A minibinder against a DUF892 domain protein

The starting design is an 87-residue minibinder that lays its first and third helices across a largely helical face of a DUF892 domain-containing protein from Planctomycetia. Nothing here is measured: structures and binding effects alike are computed.

Target: MGDHLATYLTDHMAGSVAAVELLERFKEEHGDDPIGRTATQLLKEIADERKVLDDLAERVGASVTLPRKAASWIAEKAAQLKLRYDDPQGGPLRRMESFEALSLGIEGKRLLWRALATASARRLELAGPDYDGLIALAEDQRRRVEVHRLAAAEEALTAGTGTTT

Starting design: NDFDFDYSDLDDDDPEMGFVKEFLRLLVRLAMYFYKKEPGIDYQELYDRLEDRAREILDRNGDGKMNAEDFQELADLASDLLEEMLQ

In silico complex, binder last:
């Protein structure tokens, strides 16, 4: 019972590291432009959400060691992204795909909150967080990301050749 | 131990190594998050040893590129090094 909950939390904690790293890159690259402002907002919100996750993980005694599964998952994603990174026309496409990955990660987080809210009816250690608020915030985070993903899509997918010159 | 990433390493002339350094940075940040309560982990040493291995891999690959098994090798090395540092 606790092993499955700890594993589930640990998997999402690993995903949050990847999301933070991606957003730090956007903040560095974009400064105070609209993408950079969105990245700054999301970084603060995710930091607050990580505190919620860290507290829940502590309550359930989740592992403090790097799971090899998480490291392997990162390696698999790197190999997948590498195929797109080699494209010399990849700037807008890479940006679009980065926002897509971020959007999918935020959806995974929304699903996490829904699952924890459901389990909290029977697991007291999951009580306390405002799950409805966290779910609503994740939905809003996706909407903010989608603005930028679609702007990148327009640039990348209407250049005539997509992934070629 | 806060890990201060040296951005001069990201200015590598080889675009392949640029991507690999971003991957290594992510592995090290993953380690920092999960091992935040463990004293004595030298994250700069971890990064440096991973970078050395990555350069060895690129030198032996005929096309100068990393493949999926190469990224997995680096992830496994990171896990092994962290276990060693915890001894």
């Amino acid at each position: 019972m606790g092993d499955h909950l700890a594993t589930y939390l640990t998997d999402h904690m690993a995903g949050s590291v990847a999301a933070v790293e991606l957003l730090e890159r956007f903040k560095e690259e974009h400064g105070d432009d609209p993408i950079g402002r969105t990245a700054t907002q999301l970084l603060k919100e995710i930091a607050d959400e990580r505190k919620v996750l860290d507290d829940l993980a502590e309550r359930v005694g989740a592992s403090v060691t790097l799971p090899r599964k998480a490291a392997s998952w990162i390696a698999e994603k790197a190999a997948q992204l590498k195929l797109r990174y080699d494209d010399p026309q990849g700037g807008p496409l890479r940006r679009m795909e980065s926002f897509e990955a971020l959007s999918l990660g935020i959806e995974g987080k929304r699903l996490l909150w829904r699952a924890l809210a459901t389990a909290s009816a029977r697991r007291l250690e999951l009580a306390g967080p405002d799950y409805d608020g966290l779910i609503a915030l994740a939905e809003d985070q996706r909407r903010r990301v989608e603005v930028h993903r679609l702007a990148a899509a327009e640039e990348a997918l209407t250049a005539g050749t997509g992934t070629t010159t | 131990n806060d890990f201060d990433f040296d951005y001069s390493d990201l200015d590598d002339d080889d675009p392949e190594m640029g991507f690999v350094k971003e991957f290594l940075r992510l592995l090290v940040r993953l380690a920092m998050y999960f091992y935040k309560k463990e004293p004595g982990i030298d994250y700069q040493e971890l990064y440096d040893r991973l970078e050395d291995r990555a350069r060895e891999i690129l030198d032996r690959n005929g096309d100068g590129k990393m493949n999926a098994e190469d990224f997995q090798e680096l992830a496994d090395l990171a896990s092994d090094l962290l276990e060693e540092m915890l001894q």

On the binder's first helix, F19, F23, L26, L30 and F34 cover a surface rich in alanine and other nonpolar residues, while R25 and R29 pair with target E21, and Y33 and K36 reach target D54. The third helix sets F71 and A75 against target alanines and offers D80 and E83 to target R68. Each mutant is built on the best design so far, the template, and compared with it.

E22→M is predicted to improve binding. This first-helix position gives up a salt bridge to target R25 and leans on target E21 instead, while the binder's D9 takes over the bridge and Y7 gains a hydrogen bond to target E21. Removing an acid near that glutamate may help. The mutant becomes the template.

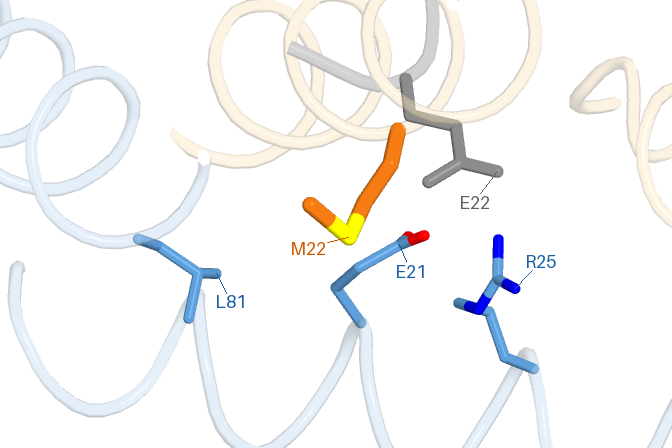
E22→M, with the old side chain gray, the new one orange, and target E21, R25 and L81 blue. In every panel, a dashed line is a polar contact in that particular model; the text follows the consensus of the predictions, so the two can differ.

L26→V/E45→D is expected to be a stronger binder. Valine withdraws from target V17 and A18 but still meets target E21 and I74, and Y33 settles against target V17. Position 45, on the second helix, has no lasting contact either way, so valine is the likelier cause, though it is not isolated. Both edits carry forward.

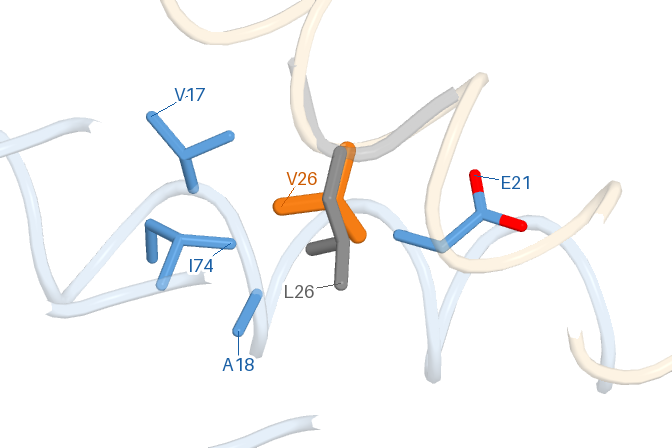
L26→V among target V17, A18, E21 and I74.

F23→L is computed to be strongly unfavorable. The ring spans target I74, A75 and A78, whereas leucine reaches only the last. Small alanines presumably leave a shallow surface that needs a broad side chain to cover it.

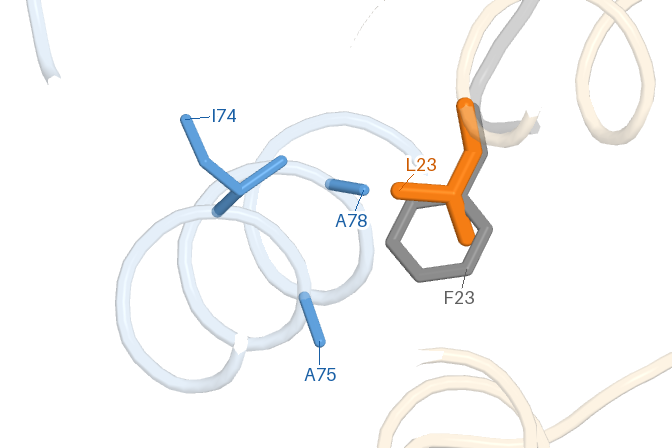
F23→L beside target I74, A75 and A78.

Y7→F/P15→V/D76→V is predicted to impair binding. Without its hydroxyl, loop residue 7 loses the hydrogen bond to target E21 and only grazes target R25. V15 leaves proline's contact with target P88, and position 76 stays marginal. The cost cannot be assigned to one edit.

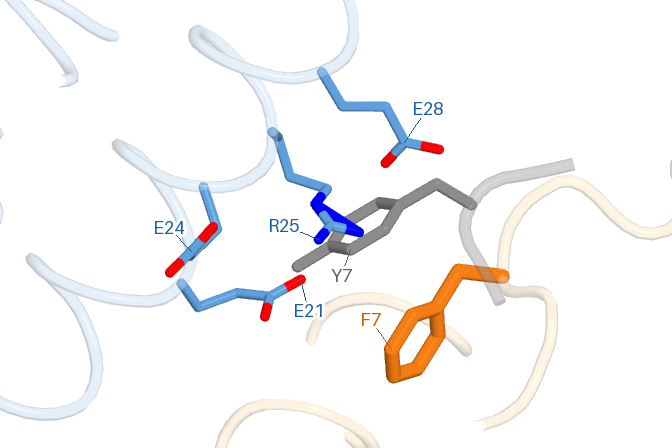
Y7→F near target E21, E24, R25 and E28.

L30→P is expected to be a far weaker binder. Leucine sits among target A14, V17, L66, A70 and A71, and with proline the binder cannot be placed reliably. Lacking a backbone NH, proline probably disrupts the first helix.

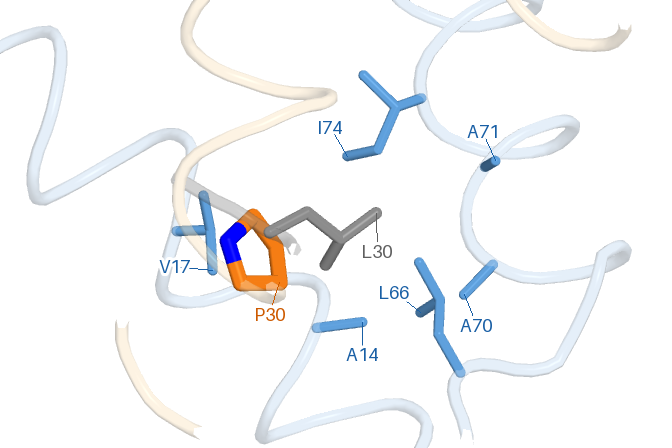
L30→P laid onto the template's pose, near target A14, V17, L66 and A70.

Y7→R/F34→L leaves predicted binding about the same. Arginine keeps none of tyrosine's contacts, and residue 34 trades target T10, M13, A14 and L66 for target P67. The contacts do not explain why such losses are tolerated. The template stays.

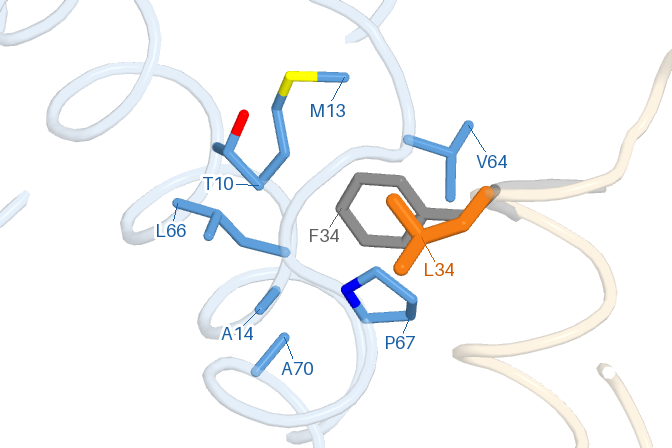
F34→L with target T10, M13, A14, L66 and P67.

Y7→W/Y35→W is computed to be unfavorable. W7 retains only target E28, and W35 shifts from target T65 and L66 to target P67. The tyrosines' hydrogen bonds, to target E21 and the backbone of target L66, disappear, suggesting that the larger rings cannot reproduce their geometry.

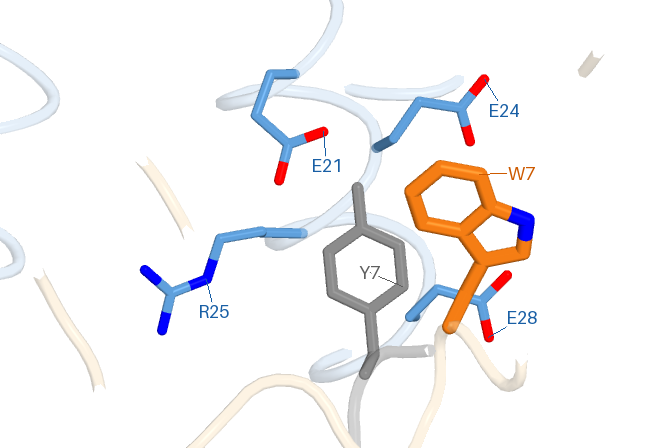
Y7→W near target E21, E24, R25 and E28.

With M66→Q, binding is predicted to be essentially unchanged. Either side chain at this loop position merely brushes target K82, so little seems at stake. The edit is not kept.

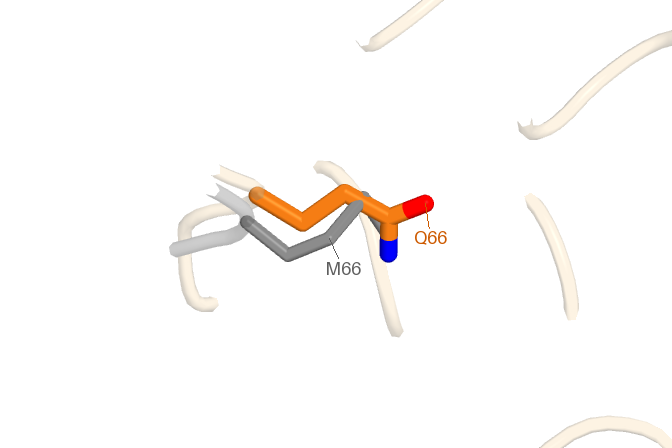
M66→Q, with no target residue near enough to draw.

M22→H/L30→F/D76→W is predicted to impair binding severely. No dependable bound arrangement emerges, so there are no new contacts to read. Phenylalanine might crowd leucine's site around target A14 and L66, but replacing M22 against target E21 and R25, or adding a bulky W76, could also be responsible.

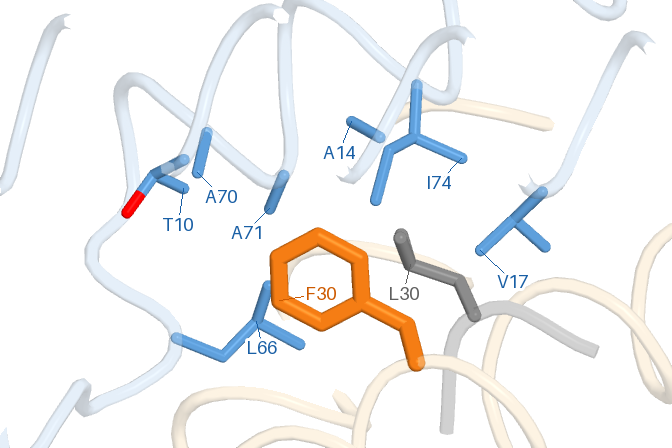
L30→F among target A14, V17, L66, A70 and A71.

F71→N is computed to be roughly neutral. The third-helix ring covers target A75, A78, A79 and K82, and asparagine keeps only the first. Despite its wide footprint, this ring appears much more dispensable than F23. The template retains F71.

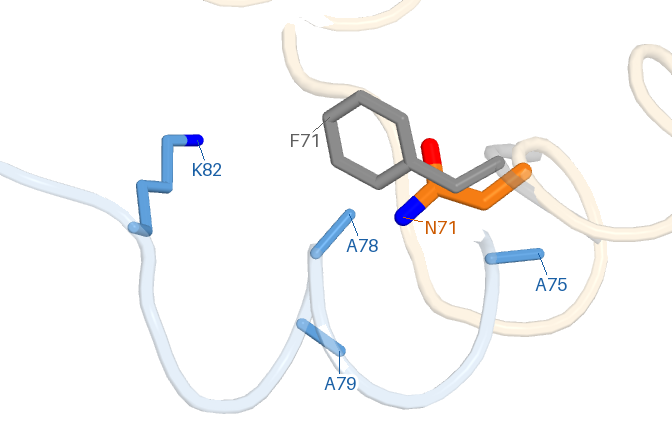
F71→N beside target A75, A78, A79 and K82.

Y7→F/V26→I is expected to be a weaker binder. Isoleucine adds a contact with target A18, but F7 disengages and the binder's L10 leaves target E28 and E29. The missing hydroxyl may loosen the loop, although the extra bulk at 26 could contribute.

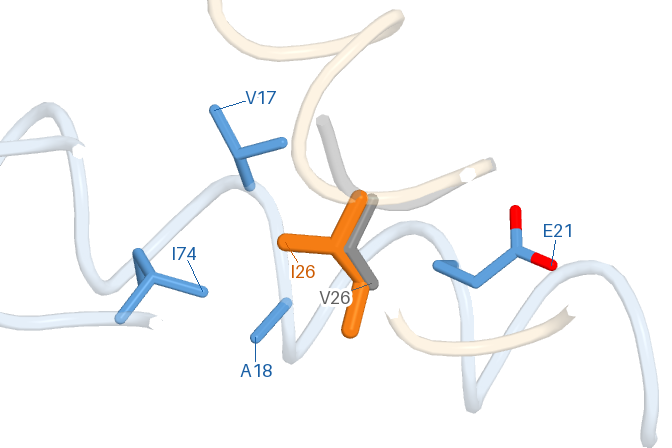
V26→I among target V17, A18, E21 and I74.

For D9→E/A68→D/E83→D, the computed effect is very unfavorable. Residue 9 loses its salt bridge to target R25, Y7 loses its hydrogen bond, and D68 brings a charge against nonpolar target A79. D83 still pairs with target R68, so the other edits look more suspect.

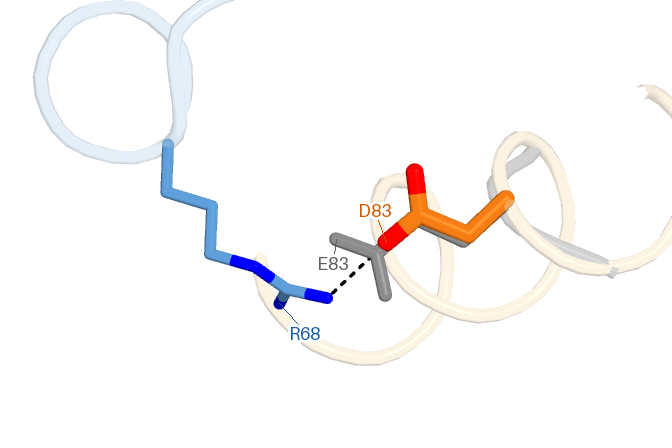
E83→D opposite target R68.

F19→M/R29→M is predicted to impair binding greatly. M19 holds target L81 but releases target A78 and K82. M29 forfeits arginine's salt bridge to target E21 and its packing along that helix. Lost aromatic coverage and lost charge pairing are both plausible causes.

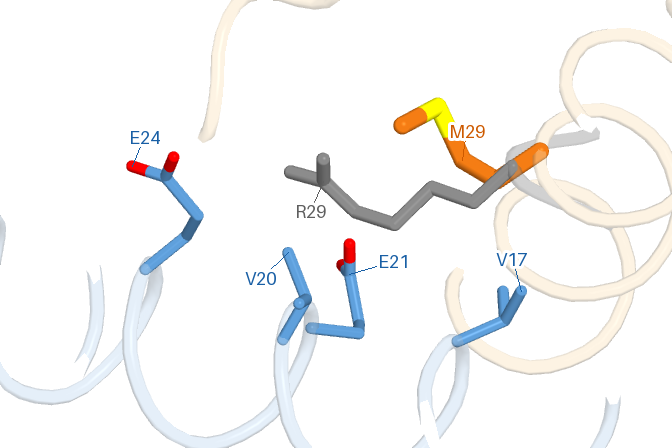
R29→M alongside target V17, V20, E21 and E24.

A75→K is expected to be a much weaker binder. Lysine keeps the contact with target A71 and even adds a hydrogen bond to target S72, but L10, M22 and L30 shed contacts elsewhere. A long, charged side chain where the helices approach closely may shift the whole binder.

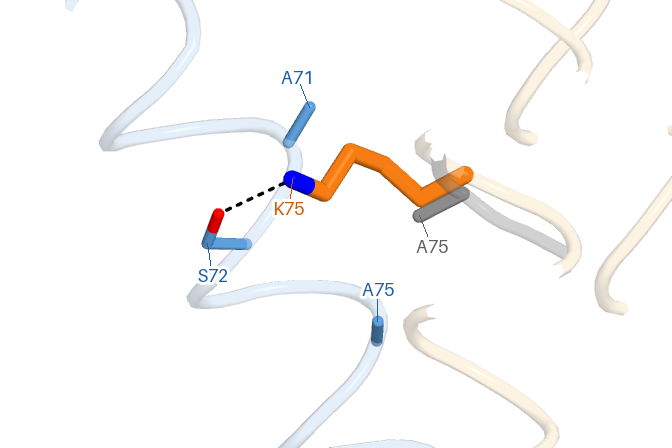
A75→K facing target A71, S72 and A75.

D13→N makes no appreciable difference to predicted binding. This loop residue has no persistent target partner with or without its charge, and the template stands.

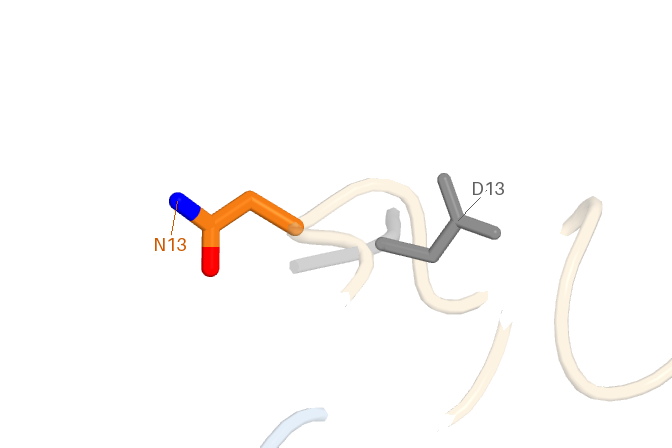
D13→N, with no target residue within drawing range.

L30→N/K65→R/A78→F is computed to be favorable. Asparagine stays against target A14, V17 and L66 and adds a hydrogen bond to the backbone of that alanine. In the loop, R65 pairs with target D86 despite lying near target K82. F78 reaches from the third helix to target L66 and A71, perhaps replacing packing that L30 supplied. The credit cannot be divided, and all three edits enter the template.

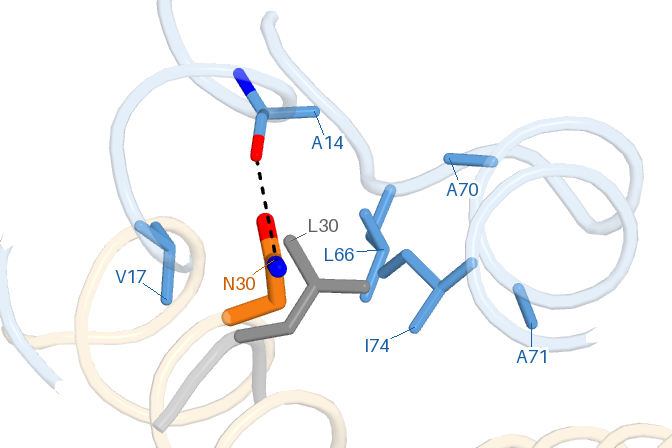
L30→N among target A14, V17, L66, A70 and A71.

V26→L/A75→V is predicted to impair binding sharply. Leucine shifts from target E21 and I74 toward target V17, valine adds a contact with target A75, and Y7 loses its hydrogen bond. Both edits add bulk where small residues seem to fit better.

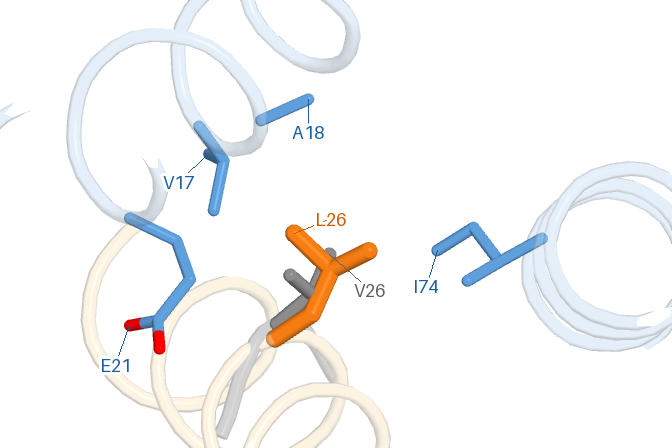
V26→L among target V17, A18, E21 and I74.

N30→D/F71→L/E83→D is expected to be a far weaker binder. D30 loses the hydrogen bond to target A14, L71 keeps only target A78 and A79, and D83 preserves its salt bridge. Since position 71 tolerated asparagine earlier, suspicion falls on D30, whose charged side chain cannot donate to a backbone carbonyl, though a cost from D83 is not excluded.

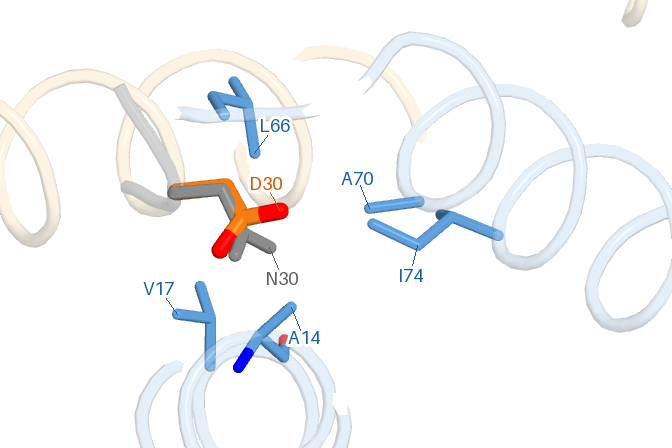
N30→D near target A14, V17 and L66.

The best design carries E22→M/L26→V/L30→N/E45→D/K65→R/A78→F. Its interface is modelled with confidence, and it is expected to be a much stronger binder than the start.

Final design: NDFDFDYSDLDDDDPEMGFVKMFLRVLVRNAMYFYKKEPGIDYQDLYDRLEDRAREILDRNGDGRMNAEDFQELADLFSDLLEEMLQ

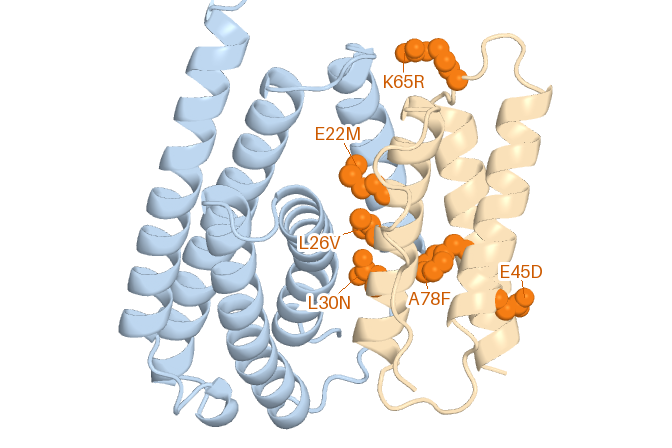
The final complex, with the target pale blue, the binder pale orange, and side chains that differ from the start as orange spheres.

The predictions favor a binder whose first helix carries the interface, with a broad ring at 23 over target I74, A75 and A78, and methionine rather than glutamate at 22. On the third helix they favor a small alanine at 75. Combined edits suggest, less directly, a compact valine at 26, phenylalanine at 19, arginine at 29 to pair with target E21, and a neutral hydrogen-bond donor at 30 accompanied by F78 and R65. Tyrosines at 7 and 35 appear preferable to the other rings tried, although arginine at 7 is tolerated alongside L34. Positions 13, 66 and 71 accept a polar amide. The changes to avoid, by these predictions, are proline at 30, leucine at 23 and lysine at 75, and probably also extra bulk at 26 and an acid or ring at 30.